User: The target is a predicted nucleic-acid-binding protein from Prochlorococcus marinus, implicated in transcription termination.

Target sequence: MSQPPILRRCVACKKVLDRKYFLKVTRDFQNGVVFSGGMGRSAYLCPTESCFQEALKRKRLQKSLRCDIHSSVFNMLQKQLNTCIDSDTEA

Starting antibody Fv, with heavy (HC) and light (LC) chains each numbered sequentially: VH: EVQLLESGGGLVQPGGSLRLSCAASGFTFSLAMMSWVRQAPGKGLEWVSAINRYDGSTYYADSVKGRFTISRDNSKNTLYLQMNSLRAEDTAVYYCVKTQPYAGGIPSGALASWGRGTTVTVSS VL: QSVLTQPPSVSEAPGQRVTIACSGSSSNIGALGVSWYQQLPGKAPTLLIYYNDKRRSGVSDRFSGSKSGTSASLAISGLQSEDEADYYCAADDSSTTDTVFGGGTKVTVL

The two are predicted to dock like this:
């Protein structure tokens, strides 16, 4: 049978979906906060401006990962958000 | 402009193998979810497989699970589909597709951009 | 067999309106967004409508989409000969992680 979803919850709006629908960051045991690979706690975020701004305002990612997060991580999340929102399917 | 160019199709006997490639340009490949969709002659569209951005999590239709392997090389902007244990029912045009899993603020797997397809024929 | 149900064909005279139904379930259309694709003869599909009713840039406003419950609809108004094509609906399935398609509808301009 088809693969069941691997459900995750957005740290901002709490929506529960398969992990493929979210932006992901991981607190890696050795290398800090990374976007791919890494072993450790992960946090998931809907790729929407409202969820990104809520996460910034309320420190949702920092609380979920239990660590401080360098501004470069937020810059890269914004880039990923723009790629998802600014698709070639929008006018 | 998004461009997707498939290659590697051909004629193969049942039980054989083929590897399809898709050269991508015009977007940041590592940030895009990619899919394969196929269409048997005279038939409708069938989703085959998808691979997530960055970490490469993979998804397969039941009809191909265990026989096909989707992969990506982000340094070469290339998507692959390794097809093993091919069967007559795998005969189709295979399309490389850039997928937008979130469009218009909701989760919907919009199949935003399609290549021209490559033809796979599995015949004795 | 297709997971989403579409009529196999519809036809109308030029200038008229056609609608194409797409019937699904609570796990696909009822849960997630619907997209519509046009496949001209001998060509690859192209995205017309995403997110239920959003038109892709460059797509004529003669095309419109809607969704209600577990069903979706594509409408083509002012039907023209270049609209002759196969049309497919699609949605992700929240229970299987698959993308599922309708069987396709052939539009004929009489």
């Amino acid at each position: 049978m088809s693969q069941p979803p691997i459900l995750r919850r957005c740290v901002a709006c709490k929506k529960v979906l398969d992990r493929k629908y979210f932006l992901k960051v991981t607190r890696d045991f050795q290398n800090g906060v990374v976007f791919s690979g890494g072993m450790g706690r992960s946090a998931y975020l809907c790729p929407t401006e409202s969820c990104f701004q809520e996460a910034l305002k309320r420190k949702r990612l920092q609380k979920s990962l239990r660590c401080d997060i360098h501004s470069s991580v937020f810059n890269m999340l914004q880039k990923q958000l723009n790629t998802c929102i600014d698709s070639d399917t929008e006018a | 402009e998004v461009q997707l160019l498939e290659s590697g199709g051909g004629l193969v006997q049942p039980g054989g193998s083929l590897r399809l490639s898709c050269a991508a340009s015009g977007f940041t490949f590592s940030l895009a979810m990619m899919s394969w969709v196929r269409q048997a002659p005279g038939k409708g569209l069938e989703w085959v497989s998808a691979i997530n951005r960055y970490d490469g999590s993979t998804y397969y239709a039941d009809s191909v699970k265990g026989r096909f392997t989707i992969s990506r090389d982000n340094s070469k902007n290339t998507l692959y589909l390794q097809m093993n244990s091919l069967r007559a029912e795998d005969t189709a045009v295979y399309y490389c597709v850039k997928t937008q899993p979130y469009a218009g603020g909701i989760p919907s797997g919009a199949l935003a951009s399609w290549g021209r397809g490559t033809t796979v024929t599995v015949s004795s | 067999q297709s997971v989403l149900t579409q009529p196999p064909s519809v036809s109308e005279a030029p200038g008229q309106r056609v609608t194409i139904a797409c019937s699904g379930s609570s796990s696909n259309i009822g849960a997630l967004g619907v997209s519509w694709y046009q496949q001209l003869p001998g060509k690859a599909p192209t995205l017309l409508i995403y997110y239920n009713d959003k038109r892709r840039s460059g797509v004529s406003d003669r095309f419109s989409g809607s969704k209600s419950g577990t069903s979706a609809s594509l409408a083509i108004s002012g039907l023209q000969s270049e609209d002759e094509a196969d049309y497919y609906c699609a949605a992700d399935d929240s229970s299987t992680t698959d993308t599922v398609f309708g069987g396709g509808t052939k539009v004929t301009v009489l």

Advisor: All structures and binding effects here are a model's predictions, presumably reasonable guesses but not measurements.

User: HC K98 grazes target D88. Is complex formation favoured or disfavoured by K98Y?

Advisor: Disfavoured, in the prediction. The tyrosine finds no lasting contact and the binder sits differently. Losing a positive charge near an aspartate may contribute.

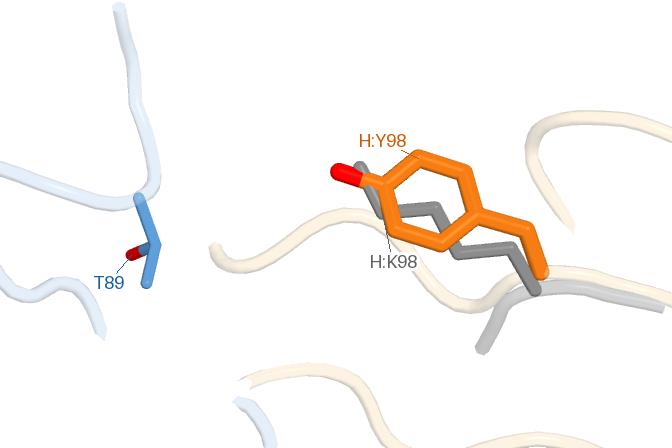
HC K98Y near target T89, the old binder overlaid on the new pose, with the old side chain gray, the new orange and target residues blue. In every panel, a dashed line is a polar contact in that particular model; the text counts only contacts that most of the models share.

User: HC P107 rests against target L17 and Y21. Is the effect of P107G on affinity positive, negative or null?

Advisor: About null, as modelled, so the template stays. Glycine only brushes Y21, but new contacts elsewhere, including HC I106 with target K15, may compensate.

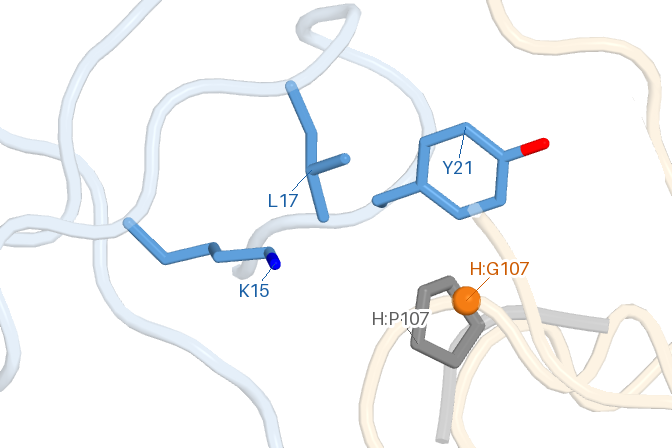
HC P107G with target K15, L17 and Y21.

User: LC D92 salt-bridges target K20, and hydrogen-bonds and packs with Y21. Does the D92G variant weaken or strengthen association?

Advisor: It is predicted to weaken it greatly. No reliable pose emerges, which suggests that this carboxylate anchors the interface.

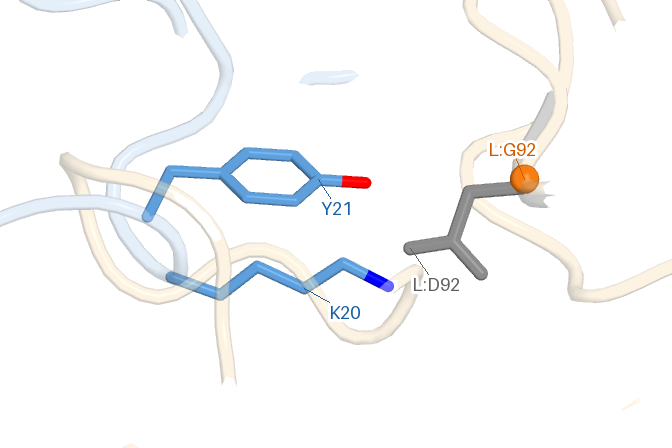
LC D92G overlaid on the earlier pose, with target K20 and Y21.

User: HC Q100 lightly touches target T83, C84 and S87. Does Q100T favour complex formation or disfavour it?

Advisor: Neither, by the prediction, and Q100 stays. Threonine lies against target D86, apparently trading one modest contact for another.

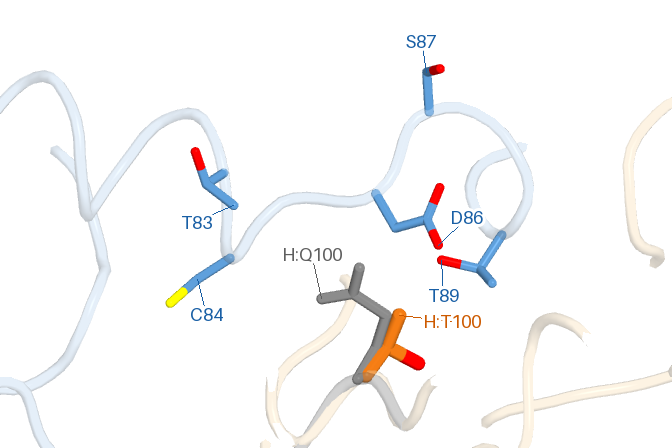
HC Q100T with target T83, C84, D86, S87 and T89.

User: HC S57 hydrogen-bonds to target R19. What is the effect of S57D on affinity?

Advisor: Positive, as computed, and this variant becomes the template. Aspartate makes a salt bridge with R19, while HC R53 and Y54 gain hydrogen bonds to the target backbone at R19, K20 and F22. The charge pair probably settles the whole loop.

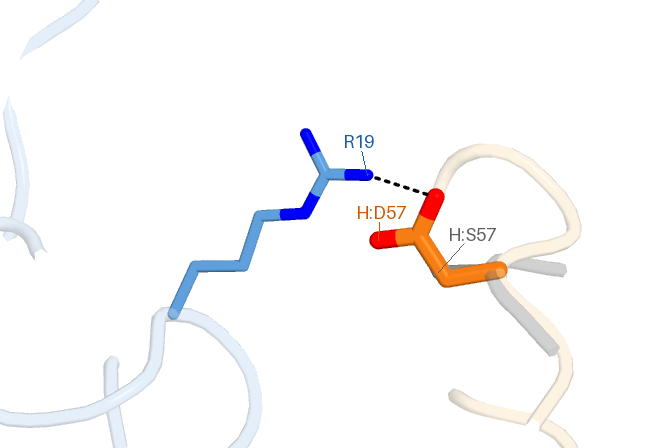
HC S57D with target R19.

User: HC R53 hydrogen-bonds to the backbone of target K20 and F22. Does R53E weaken or strengthen association?

Advisor: It weakens it sharply in the model. Glutamate bonds to target Q80 instead, the pose shifts, and HC Y54 loses its bonds to R19 and F22. Arginine can donate hydrogen bonds to backbone carbonyls, which a carboxylate cannot.

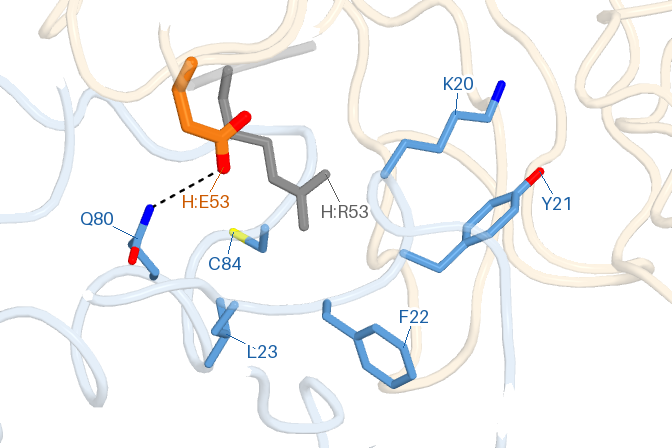
HC R53E with target K20, Y21, F22, L23, Q80 and C84.

User: HC Y54 bonds to the backbone of target R19 and F22 and lies against K24 and S36. Is complex formation favoured by Y54G, or disfavoured?

Advisor: The prediction is disfavoured. Glycine holds no contact, and HC D55 loses its salt bridge to target K24, so the ring likely braces its neighbours too.

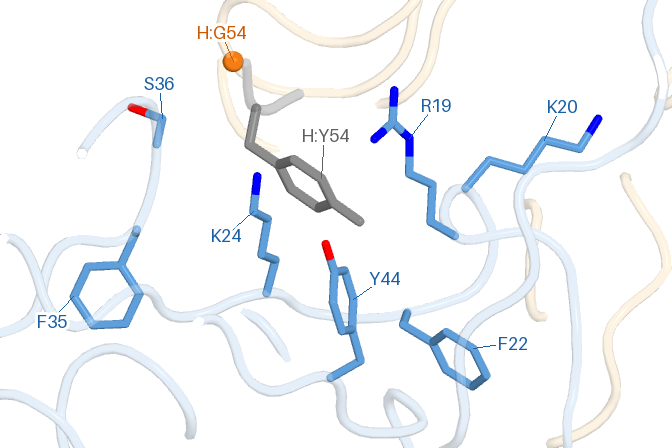
HC Y54G with target residues including R19, F22, K24 and S36.

User: HC D55 salt-bridges target K24 and hydrogen-bonds with S36 and G37. Is the effect of D55S positive, negative or null?

Advisor: Negative for predicted affinity. Serine keeps none of these contacts, and HC R53 and Y54 each lose a bond to the target backbone. Polarity without charge seems insufficient.

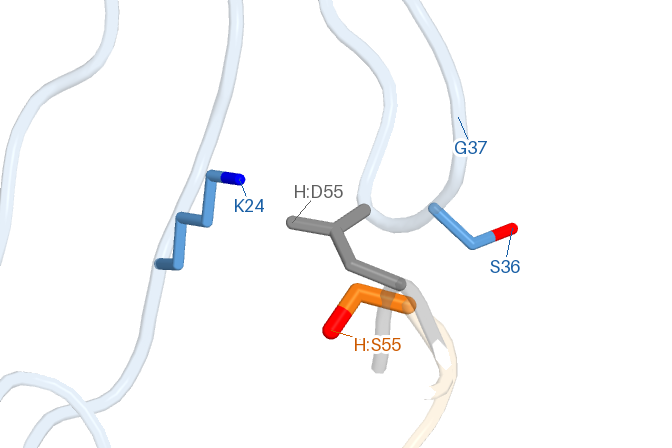
HC D55S with target K24, S36 and G37.

User: Does D55L, replacing that same aspartate, weaken or strengthen association?

Advisor: It is expected to weaken it. Leucine makes no stable contact, and neighbouring backbone bonds again disappear. Both replacements point to a need for the carboxylate, so D55 stays.

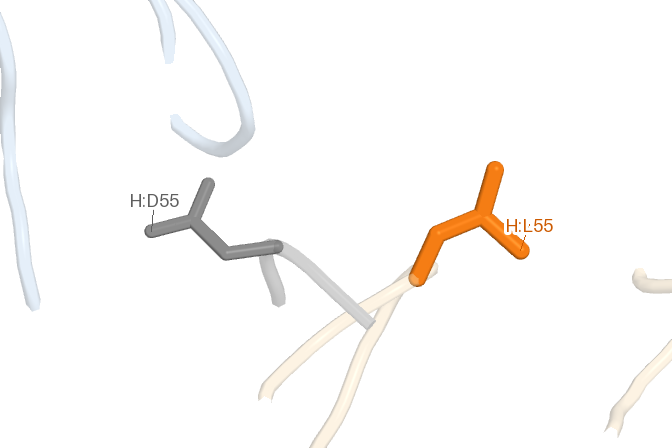
HC D55L, the old binder overlaid on the new pose, with no target residue close enough to draw.

User: HC A112 has no persistent target contact. Is complex formation favoured or disfavoured by A112S?

Advisor: Favoured, in the model, and S112 joins D57 in the template. Serine packs against target I85 and D88 and hydrogen-bonds to D88, which HC K98 now also leans on. The small hydroxyl probably helps secure the target's tail.

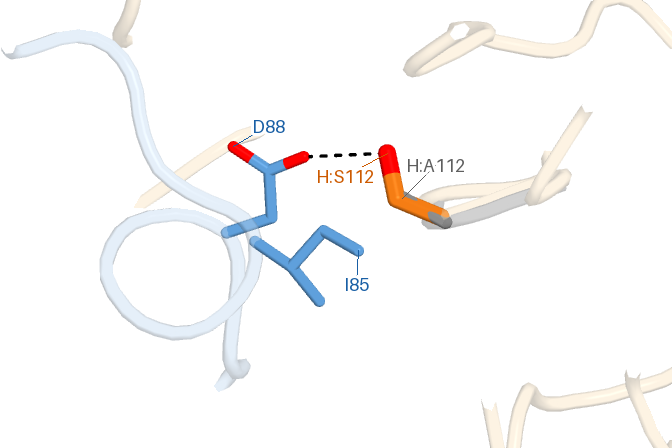
HC A112S with target I85 and D88.

User: LC Y50, in the framework, now sits against target I85. What effect does Y50L have on affinity?

Advisor: A strongly negative one is predicted. Leucine meets target T89 instead, and HC K98 loses its salt bridge to D88. The broad ring may hold the tail in position.

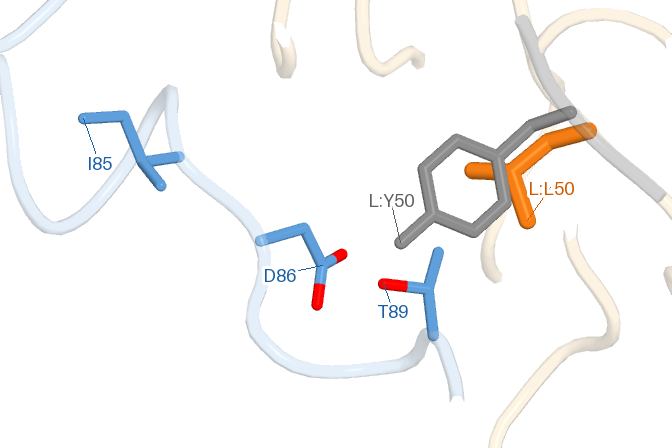
LC Y50L with target I85, D86 and T89.

User: LC T96 skims target S2 and Q3. Does the T96S variant weaken or strengthen association?

Advisor: It does neither, as computed, and T96 stays. Serine remains in loose contact with target S2 through P5, so the methyl group seems to matter little.

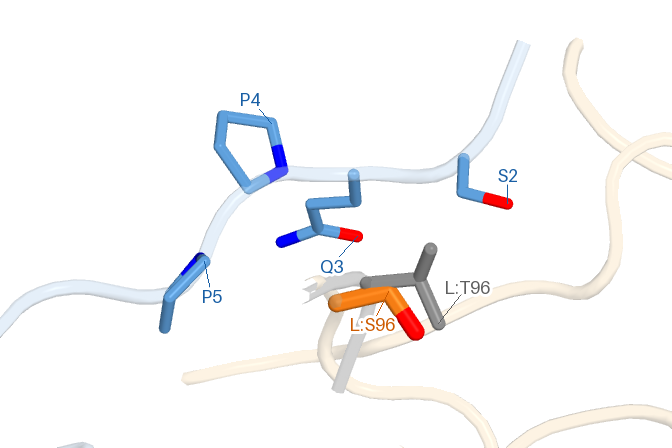
LC T96S with target S2, Q3, P4 and P5.

User: HC Y102 hydrogen-bonds to target K15 and packs against Y21, C46, P47 and T48. Does Y102L favour or disfavour the complex?

Advisor: It heavily disfavours it in the prediction. Leucine keeps only Y21 and P47. It presumably cannot span this patch, and it has no hydroxyl for K15.

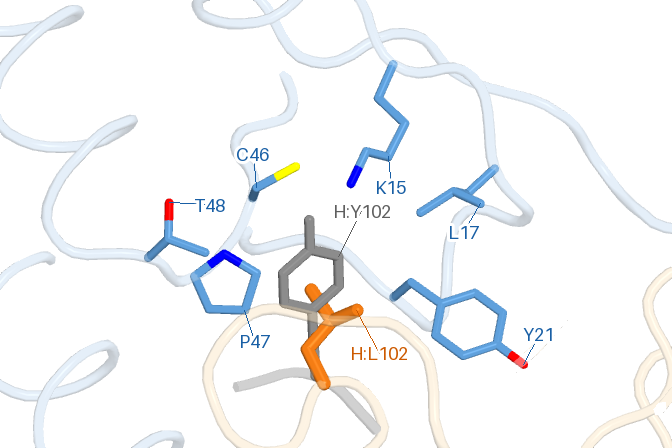
HC Y102L with target K15, L17, Y21, C46, P47 and T48.

User: LC T97 touches target P5 and D18, and its backbone bonds to K20. Is the effect of T97G positive, negative or null?

Advisor: Very negative for modelled affinity. The backbone bond survives, but the packing goes. That loss, perhaps with a floppier loop, is the likely cost.

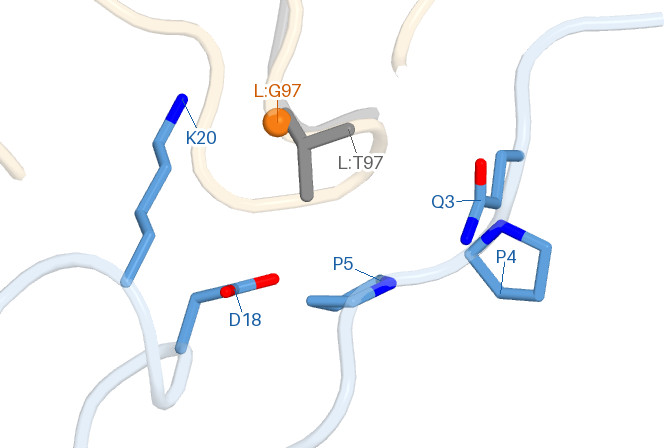
LC T97G with target Q3, P4, P5, D18 and K20.

User: HC D57 packs and salt-bridges with target R19. Does D57Q weaken or strengthen association?

Advisor: The model has it much weaker. Glutamine still packs and hydrogen-bonds with R19, but HC D55 loses bonds to target S36 and G37. Since neutral serine also trails aspartate, charge appears to be what counts.

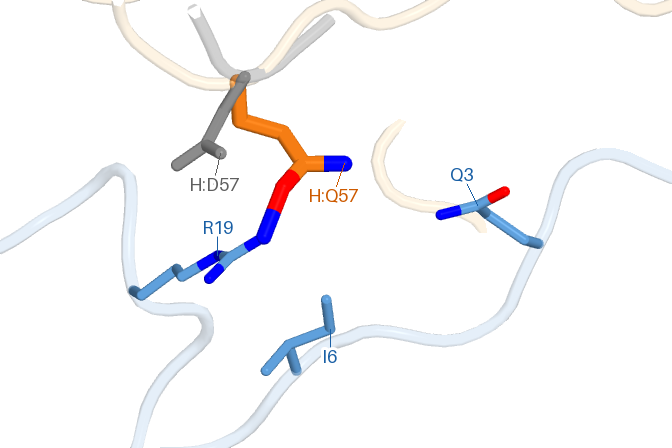
HC D57Q with target Q3, I6 and R19.

User: Back at HC R53, which bonds to the backbone of target K20 and F22, is complex formation favoured or disfavoured by R53G?

Advisor: Strongly disfavoured, as predicted. Glycine holds no contact, and HC N52 and Y54 lose some of theirs. So the setback with glutamate probably reflects the missing arginine, not just reversed charge.

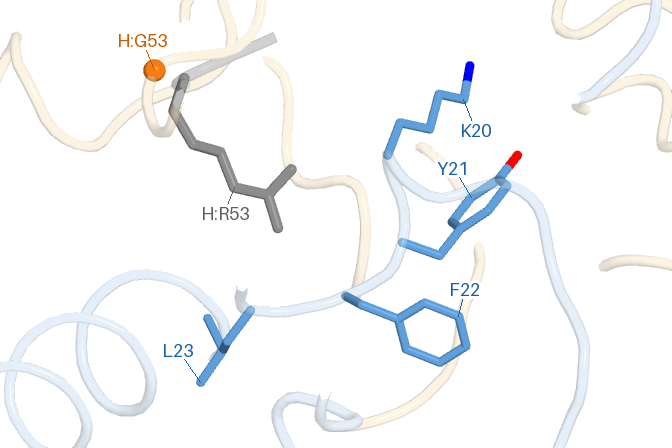
HC R53G with target K20, Y21, F22 and L23.

User: HC I106 makes no lasting target contact in the template. What is the effect of I106G on affinity?

Advisor: Positive, by the prediction, and it is kept. Glycine makes no contact either, while LC T97 gains a bond to the backbone of target Q3 and stops packing against D18. The contacts do not explain the gain, though glycine might ease the loop's shape.

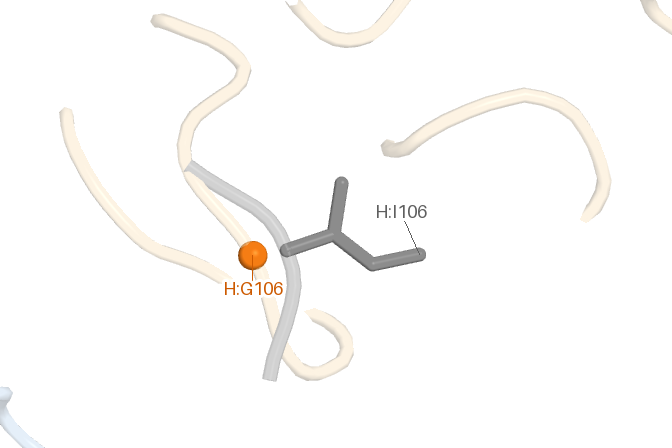
HC I106G, with no target residue close enough to draw.

User: Which design is best overall, and what does this target want?

Advisor: The best carries HC S57D, A112S and I106G. It is predicted to bind far better than the start, with a confidently modelled interface.

Final sequence: VH: EVQLLESGGGLVQPGGSLRLSCAASGFTFSLAMMSWVRQAPGKGLEWVSAINRYDGDTYYADSVKGRFTISRDNSKNTLYLQMNSLRAEDTAVYYCVKTQPYAGGGPSGALSSWGRGTTVTVSS VL: QSVLTQPPSVSEAPGQRVTIACSGSSSNIGALGVSWYQQLPGKAPTLLIYYNDKRRSGVSDRFSGSKSGTSASLAISGLQSEDEADYYCAADDSSTTDTVFGGGTKVTVL

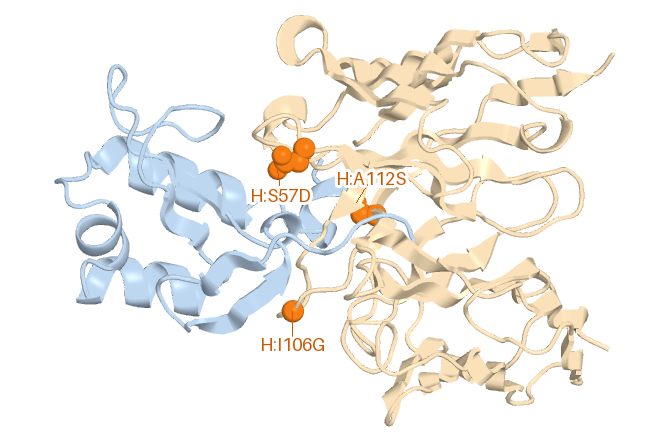
The final complex, target pale blue and binder pale orange, with side chains that differ from the start as orange spheres.

The predictions favour aspartates facing the target's basic residues: HC D57 at R19, HC D55 at K24 and LC D92 at K20. They favour HC R53 and Y54 for bonding to the target backbone at R19, K20 and F22, HC Y102 across the patch around Y21 and P47, and LC T97 against P5. At the target's tail, they prefer aromatic LC Y50 on I85, with the hydroxyl of HC S112 and the charge of HC K98 at D88.

HC 100, HC 107 and LC 96 tolerate the replacements tried, and HC 106 does better as glycine. What the predictions discourage is neutralising those aspartates, replacing HC R53 or K98, shrinking those tyrosines, or stripping the side chain from LC T97.